# A minibinder against a bacterial carboxymuconolactone decarboxylase-like protein

The target is a bacterial protein containing a carboxymuconolactone decarboxylase-like domain, and the binder is an 85-residue helical design. All structures and outcomes here come from computation, not experiment.

Target: MKKKSGLPFSYNRFQEEFPEIEKQYDQLARKCHASGPLNEKTRRLIKLGMAIGSNSEGAIKSHTRRALALGITPKEIRHAVLLGLTTIGFPKMVAALNWAHEALEEGPIKHQRGD

Starting design: SREEKDRRIEELVEELREFAEENPDEAEMVLDAVRKFLDFRAENPGNDEEVADYADFRSDLLQELGASDEAIDLLFAIVLVLRSN

Backbone model:
């Protein structure tokens, strides 16, 4: 079964069918992401923590790679995952750690730098 | 440097074009996000943290919608270069 090939299409259809709702969603998101006292790196670690809590492979990998690009170190990323041990439990923490390691090994590939 | 930034943008645009040949719907998602980012930045001059936060939102949205890792990485890289200086 072709996985995810329809998801980008579904979003475009959402924008076409409900343009005013999409507009309001973007405005709400702007307010949620507007600057408070937390800087960008702090916000990225929080978002990584949320992904760890949801135990989502895709989210953990994506946030790990984006955190790396912003100068968050592998040690800081591994520590963020480890903090989950006492809140989400050992099996979920180890799964998150494995996914974070996979993303660290893949690294910032051709899309960041290193032409 | 300005020359390095211009060269990097050209490289990323070419990568996006190659990506679009096999992934036209995902490439459209990336282009839409870039356009919205540019609009937001133009509306918020001098607000570097808000601009960074909005850029993060666009990448987060692609990830949550199940876009491929390549699409997410392209968007993030393009926006990161556009944000510099």
């Amino acid at each position: 079964m072709k996985k995810k090939s329809g998801l980008p299409f579904s979003y475009n259809r959402f924008q076409e069918e409900f343009p005013e709702i999409e507009k309001q969603y973007d405005q709400l998101a702007r307010k949620c992401h507007a600057s408070g006292p937390l800087n960008e790196k702090t916000r990225r670690l929080i978002k990584l923590g949320m992904a760890i809590g949801s135990n989502s492979e895709g989210a953990i990998k994506s946030h790990t790679r984006r955190a790396l690009a912003l100068g968050i170190t592998p040690k800081e990323i591994r520590h963020a995952v480890l903090l989950g041990l006492t809140t989400i439990g050992f099996p979920k923490m180890v799964a998150a750690l494995n996914w974070a390691h996979e993303a660290l090994e893949e690294g910032p590939i051709k899309h960041q730098r290193g032409d | 440097s300005r020359e390095e930034k211009d060269r990097r943008i050209e490289e990323l645009v070419e990568e996006l074009r190659e990506f679009a040949e096999e992934n036209p719907d995902e490439a459209e998602m990336v282009l839409d996000a870039v356009r919205k980012f540019l609009d937001f930045r133009a509306e918020n001059p001098g607000n570097d943290e808000e601009v960074a936060d909005y850029a993060d939102f666009r990448s987060d949205l692609l990830q949550e919608l199940g876009a491929s890792d390549e699409a997410i990485d392209l968007l993030f890289a393009i926006v990161l270069v556009l944000r510099s200086n």

Binder helix 3 lies across the site. Its Phe57 rests against target Tyr25, Ala29 and His33, while its Asp53, Asp56 and Asp60 pair with a basic patch of target Arg43, Arg44, Lys47 and Arg66. Helix 2 reaches target Pro8 and Tyr11, helix 4 covers target Arg65 to Leu70, and helices 1 and 4 meet His111 in the target's tail.

Each mutant is built on and compared with the template, meaning the best design so far. Edits always refer to the binder.

## The target's tail

The first mutant combines Glu15Arg in helix 1 with Ala77Glu in helix 4. Glu15 hydrogen-bonds to target His111, and Ala77 rests against it. Relative to the template, the pair makes a poorer predicted binder. Both new side chains only graze His111, and binder Arg8 and Leu74 lose it too, suggesting a loosened hold on the tail.

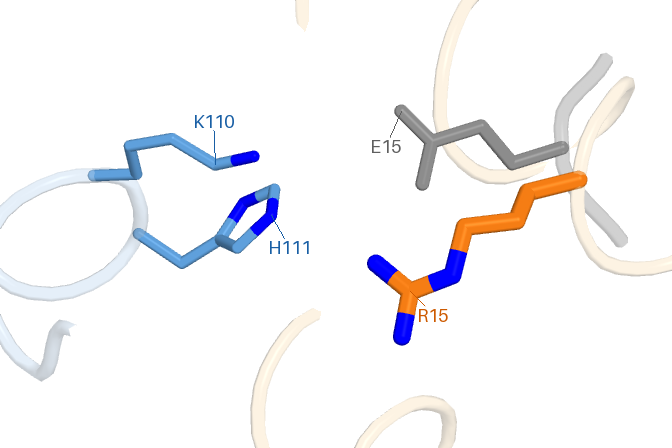
Glu15Arg near target Lys110 and His111, with the old side chain gray, the new one orange and target residues blue. Dashes in these pictures mark polar contacts in a single prediction; only those that persist from model to model count as bonds in the text.

Next comes Glu15Arg alone, replacing the same hydrogen-bond partner of target His111. It reduces predicted binding, and the binder cannot be placed reliably. Losing that bond may matter, but there are no dependable contacts to confirm it.

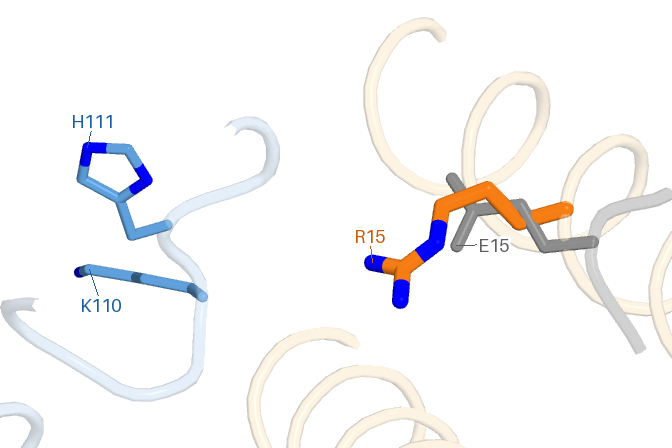
Glu15Arg beside target Lys110 and His111.

## Helix 3 and the central face

Glu49Lys and Arg58Leu both alter helix 3. Glu49 forms a salt bridge with target Arg43, while Arg58 pairs with target Asp26 and hydrogen-bonds to target Tyr11. This sequence is predicted to bind more loosely, and its placement is uncertain. Both edits remove a complementary charge, so either could be responsible.

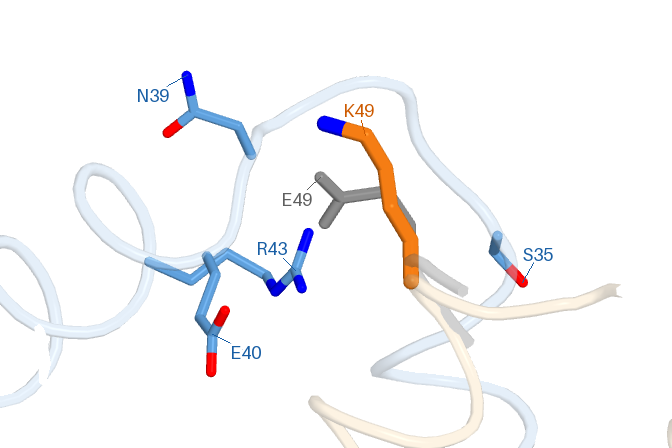
Glu49Lys with target Ser35, Asn39, Glu40 and Arg43.

Further along the helix come Leu61Arg and Gln63Glu. Leu61 lies against target Tyr11, and Gln63 against target Gly58 and Ala59. For predicted binding the pair is beneficial, and this mutant becomes the template. Arg61 runs along target Tyr25, Asp26 and Ala29, forming a salt bridge with Asp26. Glu63 hydrogen-bonds to target His63 and pairs with target Arg66.

The binder also repositions, and helix 2 gives up contacts with target Gln15 and Arg30. Each new charge finds an opposite one, which plausibly explains the gain, though neither edit is tested alone.

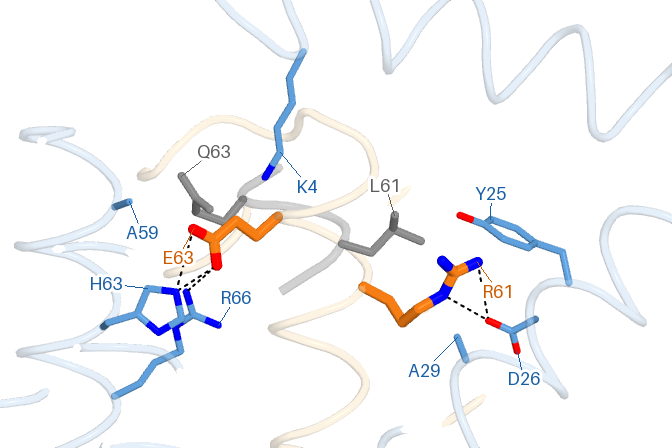
Leu61Arg and Gln63Glu among target Tyr25, Asp26, Ala29, Ala59, His63 and Arg66.

## Around the basic patch

Glu26Arg changes a loop residue touching target Pro8, and Phe76Lys changes a helix 4 residue lying on target Arg66, Ala69 and Ile109. Together they yield a looser binder in the prediction. The binder moves, Arg26 finds no lasting partner, and Lys76 sits near target Arg65 and Arg66. Trading an aromatic ring for a positive charge beside arginines is a likely cost, although the loop edit may contribute.

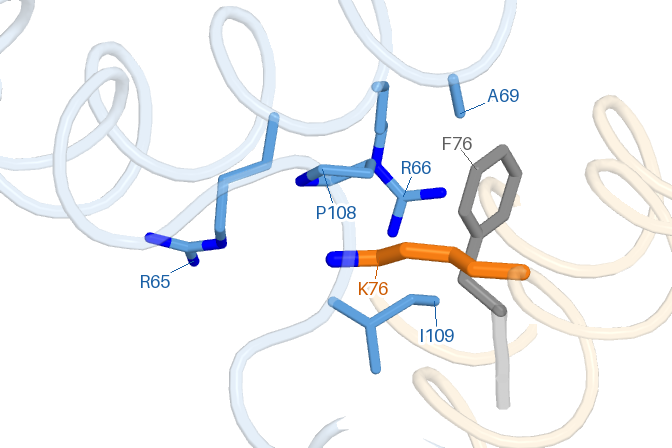
Phe76Lys near target Arg65, Arg66, Ala69 and Ile109.

Tyr54Phe removes the hydroxyl from a helix 3 ring that leans on target Arg30. The result is predicted to be an equivalent binder, and the template stays. Phe54 keeps the Arg30 contact, so the hydroxyl appears dispensable.

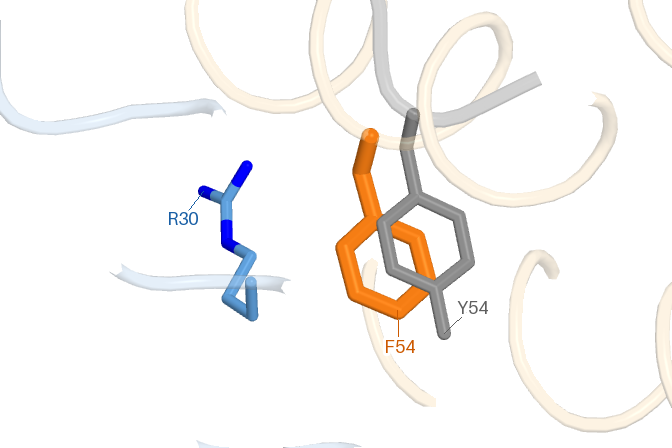
Tyr54Phe against target Arg30.

Asp60Glu and Asp73Ser change acids in helices 3 and 4. Asp60 forms salt bridges with target Arg44, Lys47 and Arg66, and Asp73 with target Arg65. The mutant reduces predicted binding sharply. Glu60 still touches Lys47 but loses the bridges, and Ser73 hydrogen-bonds to target Gln112 instead of Arg65. Glutamate keeps the charge but may be too long for this cluster, and the loss at position 73 could add to the damage.

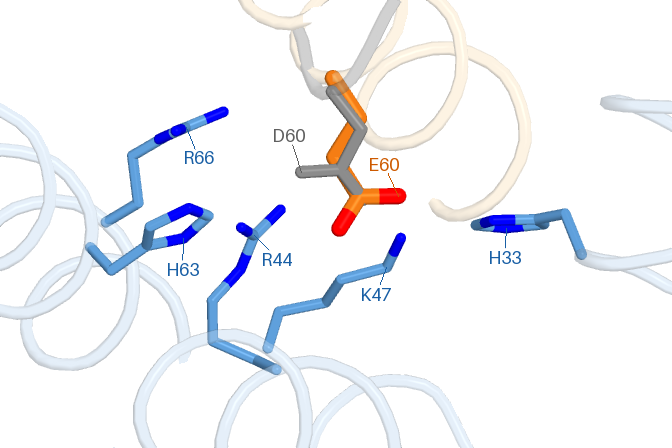
Asp60Glu among target Arg44, Lys47, His63 and Arg66.

## The rim of the interface

Glu15Arg returns, now with Gly66Asp. In the current template Glu15 has no persistent partner, and loop residue Gly66 only brushes target Leu7 and Pro8. Predicted tightness is about unchanged, so neither edit is kept. Arg15 skims target Lys110 and Asp66 makes no lasting contact, consistent with both being peripheral.

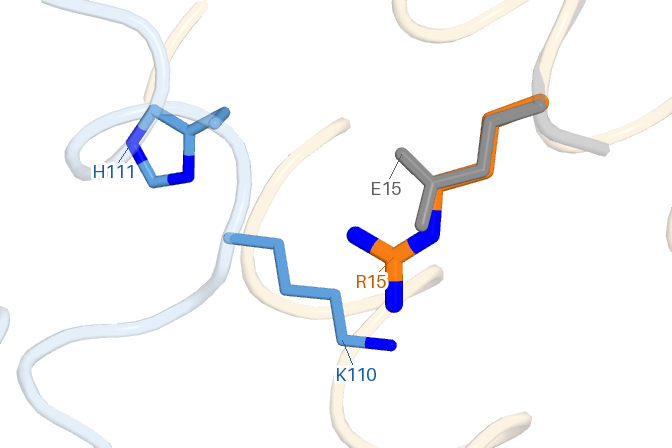
Glu15Arg near target Lys110 and His111, with the old binder overlaid on the new pose.

Glu15Arg is then made alone on this template, where the glutamate is unengaged. It is inconsequential for predicted binding and is not kept. Arg15 is equally unengaged. The same edit hurt the starting design, probably because Glu15 then had a hydrogen bond to lose.

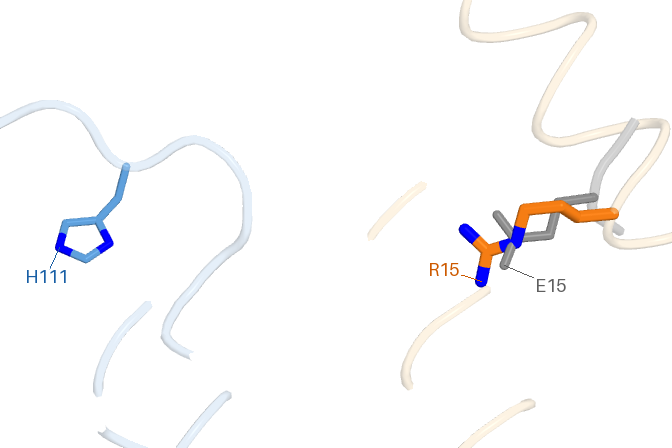
Glu15Arg near target His111.

Glu28Gln neutralizes a helix 2 acid close to target Glu16, while Ala77Leu enlarges a residue that grazes target Ile109 and His111. The pair yields a predicted equivalent of the template, which stays. Neither new side chain holds on to the target. Removing the apparent repulsion brings no net gain in this combination.

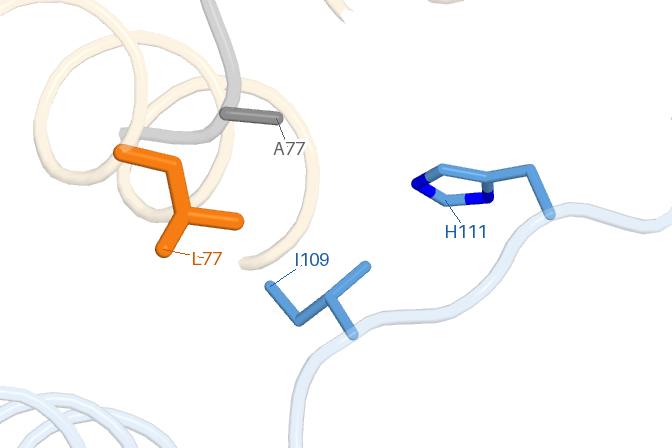
Ala77Leu near target Ile109 and His111.

Glu64Ala truncates a helix 3 side chain that hydrogen-bonds to target Tyr25. It makes an equivalent binder in the prediction and is not adopted. Ala64 loses the contact, suggesting that this bond contributes little, perhaps because water can replace it.

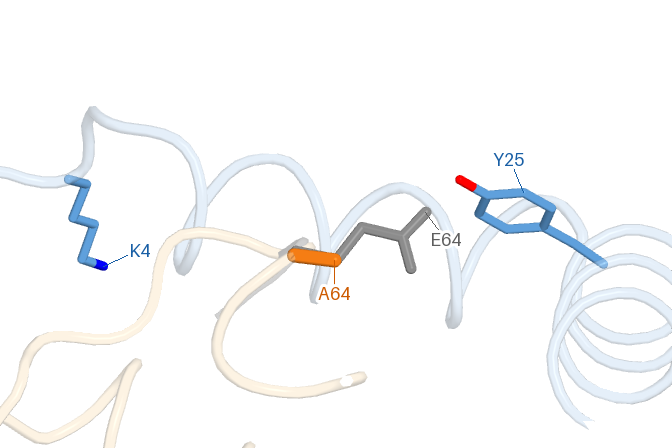
Glu64Ala near target Lys4 and Tyr25.

## The charges of helix 3 and their neighbors

Arg58Glu reverses a charge paired with target Asp26, and Leu74Tyr enlarges a helix 4 residue with no regular partner. The mutant reduces predicted binding. Tyr74 reaches target Ile109, but Glu58 now faces Asp26 with the same charge. Turning attraction into repulsion is the likelier cause.

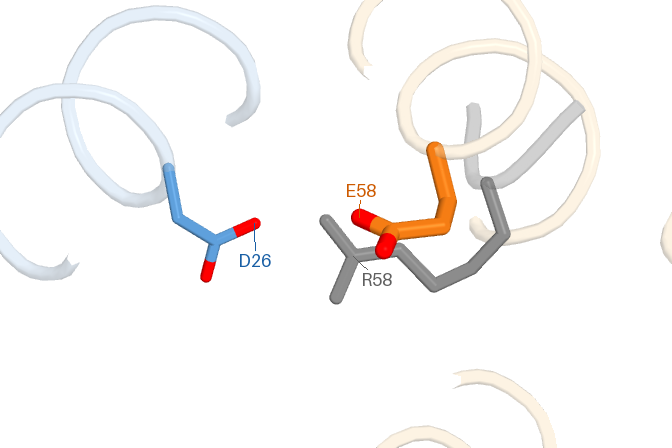
Arg58Glu beside target Asp26.

Asp56Phe accompanies Asp60Glu. Asp56 pairs with target Arg44 while sitting near target Glu40, and Asp60 bridges target Arg44, Lys47 and Arg66. This sequence is expected to bind more loosely. Phe56 spreads over target Arg44, Lys47, Arg66 and Leu70, while Glu60 again keeps only a touch on Lys47. The added packing apparently cannot replace the lost salt bridges.

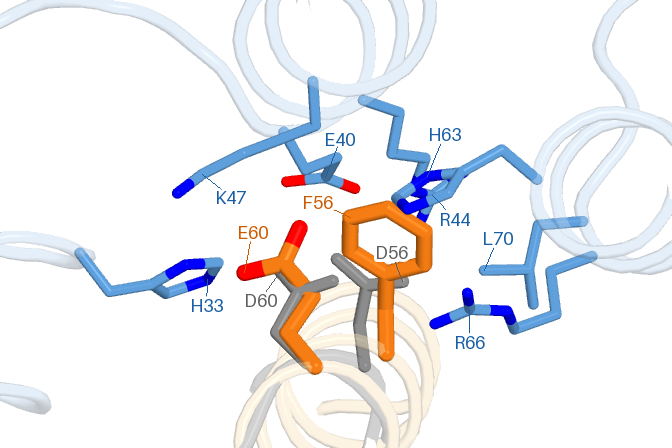
Asp56Phe and Asp60Glu among target Glu40, Arg44, Lys47, Arg66 and Leu70.

Asp32Lys changes a helix 2 residue that skims target Gln15, and Arg58Trp replaces a partner of target Asp26. The combination is harmful to predicted binding. Neither new side chain settles against the target. Every mutant that replaces Arg58 fares worse, which points to its salt bridge, though each carries a second edit.

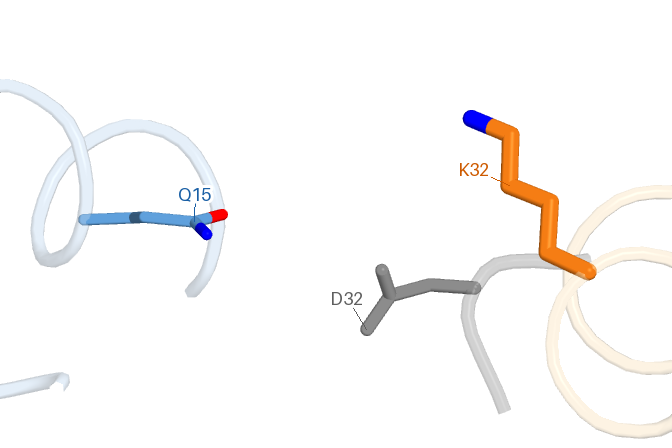
Asp32Lys near target Gln15.

## Helix 2, its loop and the adjoining face

Asp32Glu lengthens the acid that lightly touches target Gln15. It yields a binder computed to match the template, which stays. Glu32 makes the same faint contact, so acid length seems unimportant here.

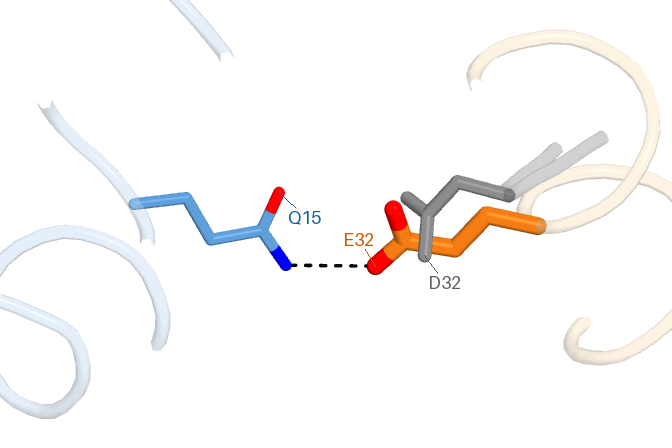
Asp32Glu near target Gln15.

Glu28Pro replaces the acid near target Glu16, close to the start of helix 2. The edit makes a far better predicted binder, and this mutant becomes the template. Pro28 nestles against target Asn12, and binder Lys36 gains a salt bridge with target Asp26, although Glu63 loses its hydrogen bond to target His63.

Charge removal alone is an unlikely explanation, since the mutant carrying Gln28 gained nothing. Proline is well tolerated in a helix's first turn, and it may stiffen this corner while offering Asn12 a compact surface.

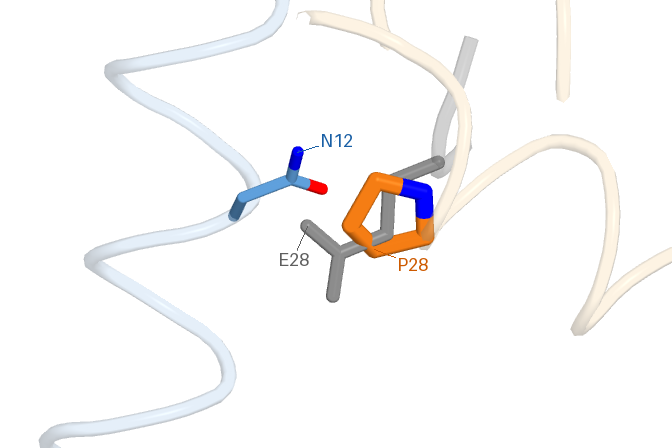
Glu28Pro against target Asn12.

Asn23Ser alters the loop before helix 2, where Asn23 has no sustained target contact. It greatly reduces predicted binding. Ser23 has no partner either, but the binder shifts and the salt bridge from its Lys36 to target Asp26 disappears. Local contacts do not explain so large a loss, and Asn23 may instead help shape the loop.

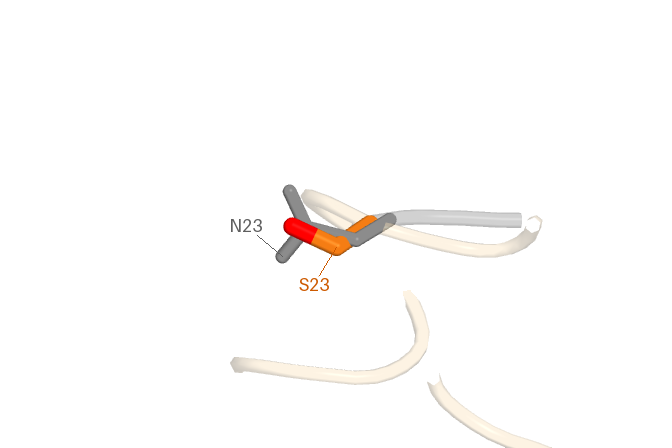
Asn23Ser, with the old binder overlaid on the new pose and no target residue close enough to draw.

Phe57Pro and Glu64Met both fall in helix 3. Phe57 covers target Ala29, Arg30 and His33, and Glu64 lies against target Tyr25 and hydrogen-bonds to it. This sequence is predicted to bind far more loosely, with no trustworthy placement. Since position 64 tolerated alanine earlier, suspicion falls on Pro57, which removes a central ring and probably disrupts the helix midway.

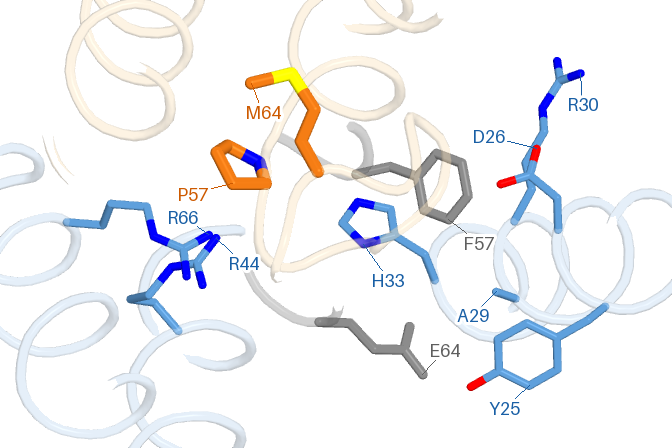
Phe57Pro and Glu64Met overlaid on the template's pose, near target Tyr25, Ala29, Arg30 and His33.

## What this target wants from a binder

The best design carries Glu28Pro, Leu61Arg and Gln63Glu. It is predicted to bind far better than the starting design, with a confidently modelled interface.

Final design: SREEKDRRIEELVEELREFAEENPDEAPMVLDAVRKFLDFRAENPGNDEEVADYADFRSDRLEELGASDEAIDLLFAIVLVLRSN

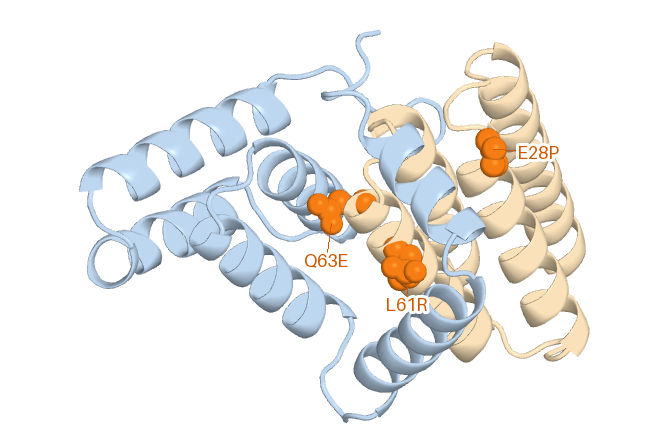
The final complex, with the target pale blue, the binder pale orange and side chains that differ from the start as orange spheres.

The predictions favor an intact helix 3 with charges matched to two regions of the target. Binder Asp53, Asp56 and Asp60 meet target Arg43, Arg44, Lys47 and Arg66, with the shorter acid apparently preferred at position 60. Binder Arg58 and Arg61, joined by Lys36 from helix 2, meet target Asp26, and Arg61 also reaches target Glu22. Glu63 arrived with Arg61 but ends up only resting on target Ala59, so its own value is uncertain.

They also favor aromatic rings at binder positions 54, 57 and 76, and acids at 69 and 73 facing target Arg65, though most of these are never varied alone. Proline at 28 gives the clearest gain from a single edit, and Asn23 is worth keeping despite its lack of contacts. Positions 15, 32 and 64 accept some substitutions without benefit once Arg61 and Glu63 are present.

The changes to avoid, by these predictions, are stripping acids from the binder's face against the basic patch, placing lysine beside the target's arginines, putting an acid or hydrophobic residue at 58, and inserting proline into the middle of helix 3.